The target was the HTH OST-type domain of Tudor domain-containing protein 7A from Danio rerio.

Target sequence: DVELVQGRIKQLLQKYSSGVWLSKIPQLYKSMFQEELHIIQEVEKWTHICTVEKPGSNNIVDRLVY

Starting antibody Fv, numbered sequentially along each chain: VH: QVQLVESGGGVVRPGRSLRLSCAASGFTFSDYSMNWVRQAPGKGLEWVAYIRRNPNNKYYRDSVKGRFTISRDDSKNTLYLQMNSLRTEDTAVYYCARSNLLRLEDGQAYHYMDVWGLGTTVTVSS VL: DIVMTQSPLSLSVTPGEPASISCRSSQSLLLDDVNDPLDWYLQKPGHSPQLLIYLVSNLASGVPDRFSGSGSGTEYTLKISRVEAEDVGVYYCMQNLIRPKTFGQGTKLEIK

A model of the two together, with the target as the first chain:
Amino acid sequence: DVELVQGRIKQLLQKYSSGVWLSKIPQLYKSMFQEELHIIQEVEKWTHICTVEKPGSNNIVDRLVY
Amino acid sequence: QVQLVESGGGVVRPGRSLRLSCAASGFTFSDYSMNWVRQAPGKGLEWVAYIRRNPNNKYYRDSVKGRFTISRDDSKNTLYLQMNSLRTEDTAVYYCARSNLLRLEDGQAYHYMDVWGLGTTVTVSS
Amino acid sequence: DIVMTQSPLSLSVTPGEPASISCRSSQSLLLDDVNDPLDWYLQKPGHSPQLLIYLVSNLASGVPDRFSGSGSGTEYTLKISRVEAEDVGVYYCMQNLIRPKTFGQGTKLEIK
Repeated sequence: DVELVQGRIKQLLQKYSSGVWLSKIPQLYKSMFQEELHIIQEVEKWTHICTVEKPGSNNIVDRLVY
Repeated sequence: QVQLVESGGGVVRPGRSLRLSCAASGFTFSDYSMNWVRQAPGKGLEWVAYIRRNPNNKYYRDSVKGRFTISRDDSKNTLYLQMNSLRTEDTAVYYCARSNLLRLEDGQAYHYMDVWGLGTTVTVSS
Repeated sequence: DIVMTQSPLSLSVTPGEPASISCRSSQSLLLDDVNDPLDWYLQKPGHSPQLLIYLVSNLASGVPDRFSGSGSGTEYTLKISRVEAEDVGVYYCMQNLIRPKTFGQGTKLEIK
């Protein structure tokens, strides 16, 4: 259920309001909701929910989400 | 040399507008979130607003929301604060500040204001 | 808003003696019992603020090791082991847990 997952991502980002690193979202999601996040690759597409920053000068492997 | 220089301050009457600029040099401006912090005469520091690398992500303290607009022009390495409907309570030195970014082990990002500008003075009086 | 309360508001110290500044938050700054988003800034007379310490205890670049920070939850302390003339100014703590970011009211450190 995409709408359920989007709502949970909003909650997660509201709790961690300074932002979270994309590679860590599955761990944080499981911790908060006791379910696996199966659609992590879709999060970057949900531009009405969150922003995913392209790597800056410091890290191409991970992206900041807020 | 990393540097931030504010300009655009002045003396204005209540209800008027001012636009502050903050010129950045010595670093890749587009890689950083930016803040405005103010200090009323003889008083402490008060955070005003910040803007993320995505310029649509902006946050304000309640007392300025709807009156002030933070913006950035990465092609000019410049941060702005448009201040409308100024009040005497907005009288302060305004600083811009760069936020550095950390990766914490628990997956959180952490921002801290590691470089501050020189300040520009705004006086709002009748 | 999280209210940050500093004590003392003014401190006069003989050169070479230690100094201690307290900062208390109106609610816990702990998130998941891991990190306290609490920073310290110094504003020397006639200058803009400068970062001293981030995340409770990490010294900013160029800050001498006679400065240290500690604390957790709602109580935080900045210590200077041996005060020098260059340490004069106003010290501010700042919480960065929730918006708006808020500063303490400041502690003025003077020599004498």

Every structure and binding outcome here is a prediction drawn from a modelled interface, not a measurement.

The first variant, VH R103V, was predicted to bind far more weakly than the start. This CDR-H3 arginine had lain against target W21 and D62, forming a salt bridge with D62 and a hydrogen bond with S23, despite the like charge of K24 nearby. Valine has neither the reach nor the polar groups for those bonds, which may explain the loss, although the variant could not be placed reliably on the target.

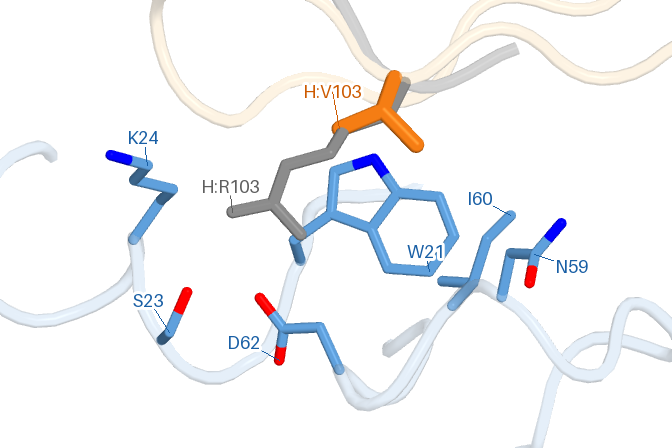
VH R103V is shown with target W21, S23, K24 and D62, the old side chain in gray, the new one in orange and target residues in blue. Throughout, dashed lines are the polar contacts of just the one model drawn; the text follows the consensus of the predictions, so the two can differ.

VH R103G scored below the start. Glycine only grazed target W21, and the arginine's polar bonds were gone. The losses spread: VH Q108 gave up its backbone hydrogen bond to target W21, VH A109 its packing against target G19, and VL D32 its packing against target Y16. The arginine may therefore have helped seat the surrounding loops.

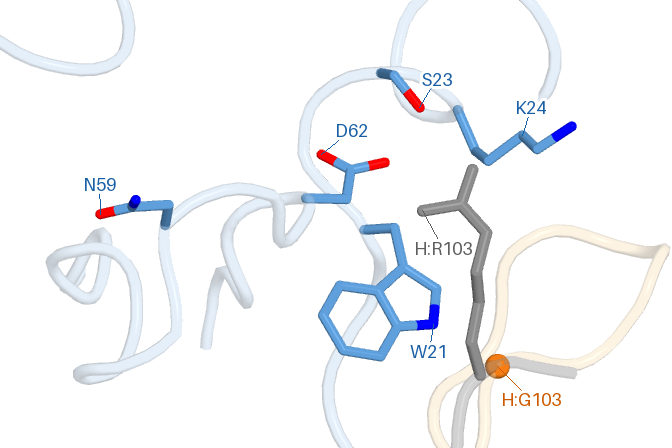
VH R103G is shown with target W21, S23, K24 and D62.

With VH R103F, the design was expected to be a much weaker binder than the start, and no dependable binding geometry emerged. A phenyl ring could in principle lie against target W21, but it cannot form a salt bridge with D62. All three replacements lacked arginine's charged, hydrogen-bonding tip, a plausible shared cause, though the contacts did not explain why glycine cost the least.

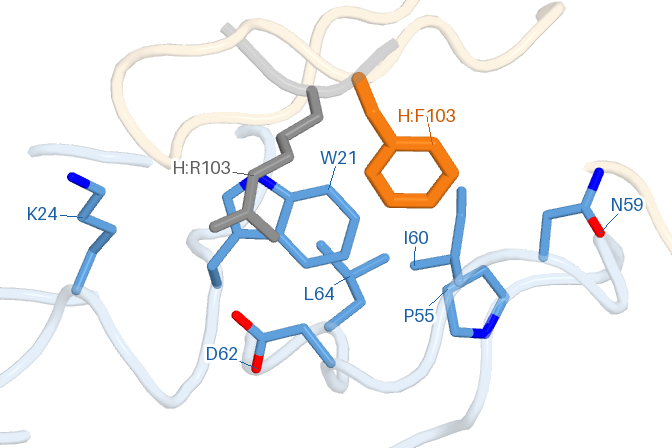
VH R103F is shown with target W21, K24, I60, D62 and L64.

VH A109H scored far below the start. This CDR-H3 alanine had nestled against target G19 and W21, close enough for a hydrogen bond between its backbone and that of G19. An imidazole ring probably needed more room than that approach allowed, but the modelled complex was too uncertain to show it.

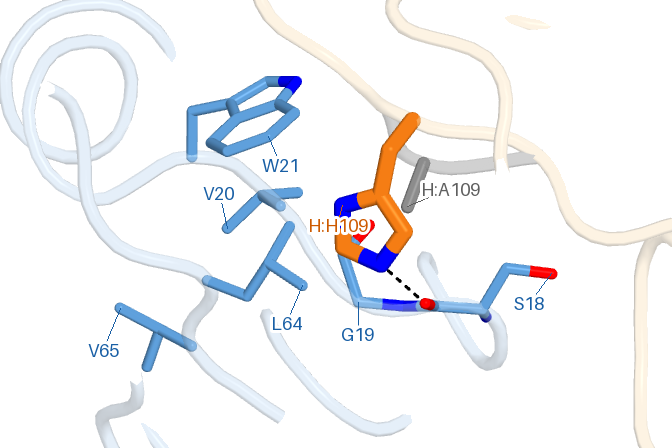
VH A109H is shown with target S18, G19, W21 and L64.

VH N57Y, in CDR-H2, was predicted to bind more tightly than the start and became the best design so far. Asparagine had hydrogen-bonded to target T51 and rested against Y66. Tyrosine kept both interactions, added packing against T51 and made hydrogen bonds to the backbones of both residues. VH N54 also settled against target Y66, while VH R103 lost its packing with target D62. The larger ring, still tipped with a polar group, seemed to cover this strand surface better.

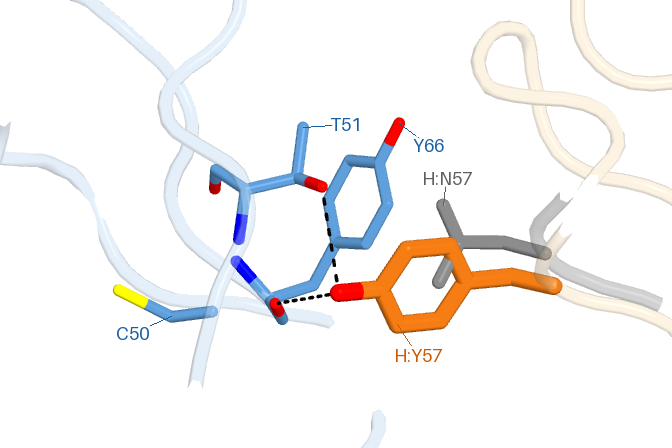
VH N57Y is shown with target C50, T51 and Y66.

VL N58K scored level with the best design so far and was not kept. Neither asparagine nor lysine made lasting contact with the target from this CDR-L2 position. Elsewhere, VH L101 gained packing with target P55 and I60, as did VH R103 with target D62, while VH D31 lost its hydrogen bonds to target S57.

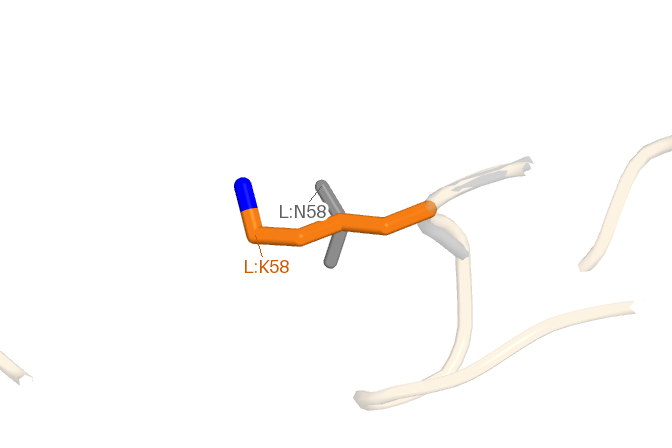
VL N58K is shown with no target residue close enough to draw.

VH H111Y + VL P37W was expected to be a slightly stronger binder than the best design so far, and both swaps were carried forward. Tyrosine at VH 111 only brushed target S18 and L64, as histidine had. In CDR-L1, proline had made no consistent contact, whereas the broad tryptophan ring lay against target S18. Meanwhile, VH Y57 lost its hydrogen bonds to the target backbone, and VH N54 lost a backbone hydrogen bond to target Y66. The new packing may have helped, but neither swap was tried alone, so neither could take the credit.

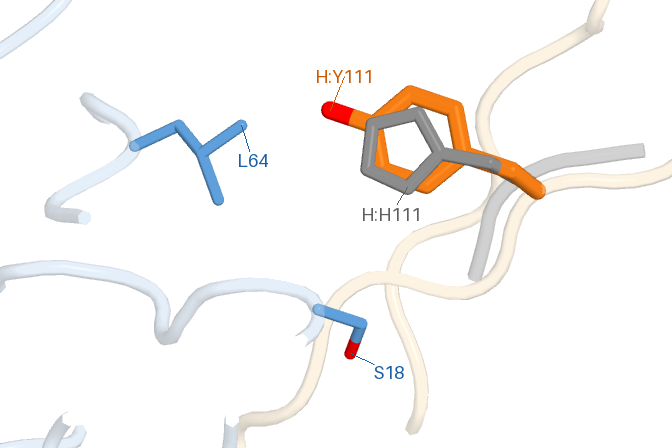
VH H111Y is shown with target S18 and L64.

VH D31S + VH A109Q was predicted to bind far more weakly than the best design so far. The CDR-H1 aspartate had packed against target G56 and S57 and hydrogen-bonded to S57, while serine held no stable contact. Glutamine at VH 109 lost alanine's backbone hydrogen bonds to target S18 and G19 and its fit against G19 and W21. It lay against target L64 and Y66 instead, with the antibody docked differently. Crowding at VH 109 would agree with the histidine result, but the two swaps' effects could not be separated.

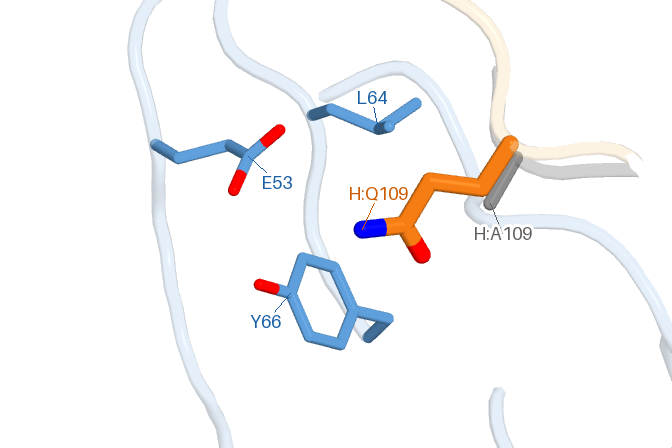
VH A109Q is shown with target E53, L64 and Y66, with the old binder laid onto the new pose.

VH D106T, in CDR-H3, scored above the best design so far and replaced it. Aspartate had made only glancing contact with target L28, and threonine did little more with Q27 and L28, so the contacts did not explain the gain. One possibility was that a small neutral side chain sat more comfortably beside this helix than a charged one, which prefers to stay surrounded by water.

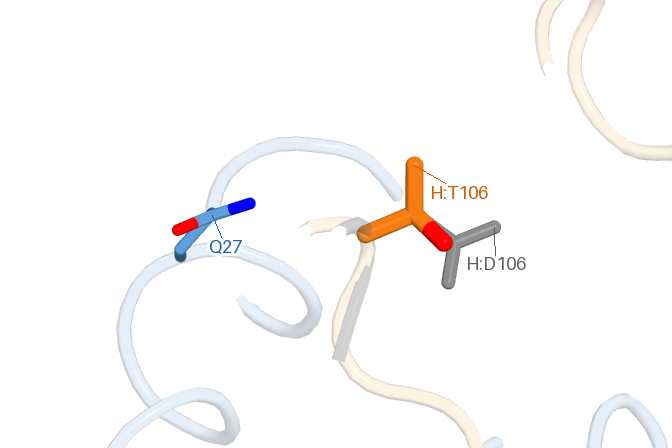
VH D106T is shown with target Q27.

VH T106R at the same position was expected to give a weaker binder, so threonine stayed. Where threonine had skimmed target Q27 and L28, arginine skimmed K24, L28 and S31. VH Y32 gained a hydrogen bond to target N58, but VH R103 lost packing with target I60 and D62, and VH Q108 lost its backbone hydrogen bond to target W21. A long, positive side chain near target K24 may have unsettled the loop. Neutral threonine thus ranked above residues of either charge.

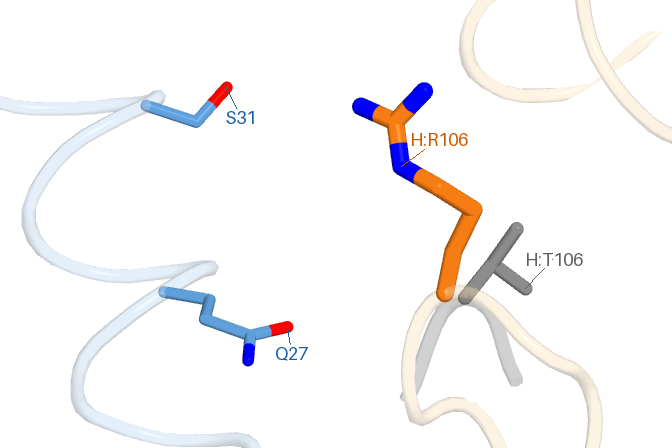
VH T106R is shown with target Q27 and S31.

VH N54S left predicted binding about equal to that of the best design so far and was set aside. The CDR-H2 asparagine had been only loosely in touch with target T51, E53 and Y66, while serine packed against Y66. Hydrogen bonds appeared from the VH E105 backbone to target K24 and from VL R99 to the backbone of target S17. Packing was lost between VH D31 and target S57 and between VH A109 and target L64, perhaps offsetting those gains.

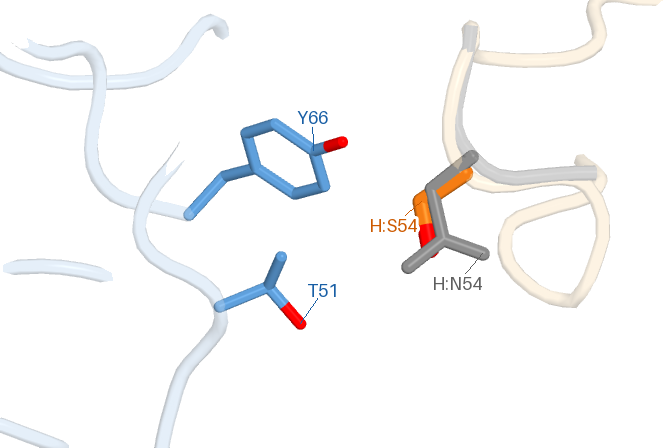
VH N54S is shown with target T51 and Y66.

VH R52M scored on a par with the best design so far and was not adopted. Methionine preserved the CDR-H2 arginine's packing against target Y66 but not its hydrogen bonds to the backbones of S17 and S18. VH N54 picked up hydrogen bonds to target T51 and Y66, and VH Y32 met target S57, while VH A109 lost its packing with target L64. Either the arginine's bonds contributed little or the new contacts made up for them.

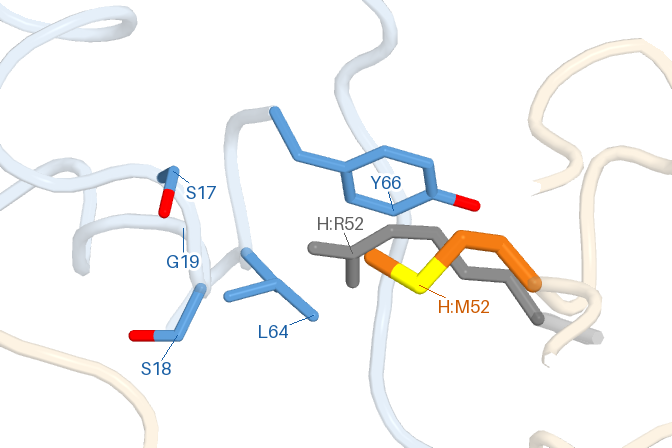
VH R52M is shown with target S17, S18 and Y66.

VL R99H, in CDR-L3, was expected to bind about as well as the best design so far, which stayed unchanged. Arginine had just reached target S17, and histidine made no persistent contact, as suited a position at the rim of the site. The packing of VH D31 on target S57 and of VH A109 on target L64 disappeared at no evident cost.

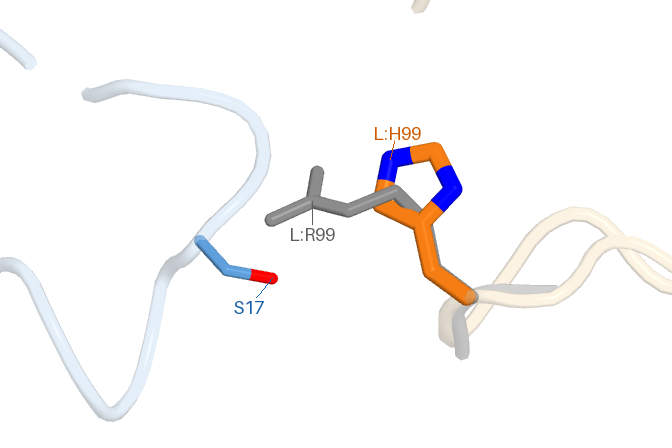
VL R99H is shown with target S17.

VH R52F + VH Q108F was predicted to bind more weakly than the best design so far and was dropped. Phenylalanine at VH 52 lay against target S18 and Y66 but lacked arginine's hydrogen bonds to the target backbone. At VH 108, phenylalanine kept glutamine's packing with target Y16 and its backbone hydrogen bond to W21, and added contact with V20. VH N54 gained contacts with target T51 and Y66, whereas VH D31 lost both hydrogen bonding and packing with target S57. The rigid rings may have shifted the antibody off that loop, though neither swap could be blamed alone.

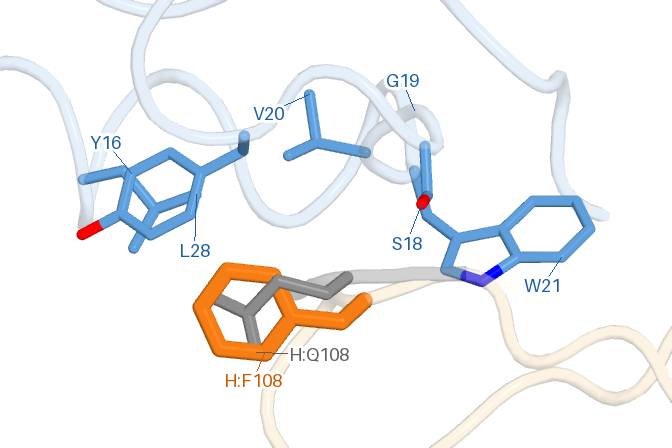
VH Q108F is shown with target Y16, V20 and W21.

The best design overall carried VH N57Y + VH D106T + VH H111Y + VL P37W. It was predicted to bind far more tightly than the start, with a confidently modelled interface.

Final design: VH: QVQLVESGGGVVRPGRSLRLSCAASGFTFSDYSMNWVRQAPGKGLEWVAYIRRNPNYKYYRDSVKGRFTISRDDSKNTLYLQMNSLRTEDTAVYYCARSNLLRLETGQAYYYMDVWGLGTTVTVSS VL: DIVMTQSPLSLSVTPGEPASISCRSSQSLLLDDVNDWLDWYLQKPGHSPQLLIYLVSNLASGVPDRFSGSGSGTEYTLKISRVEAEDVGVYYCMQNLIRPKTFGQGTKLEIK

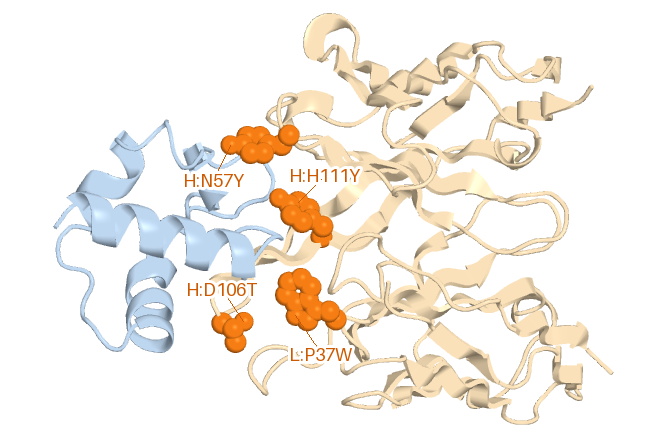
The whole final complex is shown with the target in pale blue, the binder in pale orange and the side chains that differ from the start as orange spheres.

The predictions favored a binder with CDR-H3 held close against target S18 to W21, secured by backbone hydrogen bonds from VH G107, Q108 and A109. They preferred a small alanine at VH 109, arginine at VH 103 to cover target W21 and pair with D62, tyrosine at VH 57 across target T51 and Y66, and neutral threonine at VH 106. Aromatic VH Y111 and VL W37 together added a little. VH D31 also engaged target S57, although it was never swapped alone. The salt bridges from VH R53 to target E53 and from VL D32 to target K15 went untested, as did the leucine packing of VH L101 on target W21 and I60 and of VL L31 on target Y16.

VH 52 tolerated methionine, and VH 54, VL 58 and VL 99 each accepted the one swap tried. The predictions disfavored replacing VH R103, enlarging VH A109, placing a charge at VH 106, and putting phenylalanine at VH 52 and VH 108 together.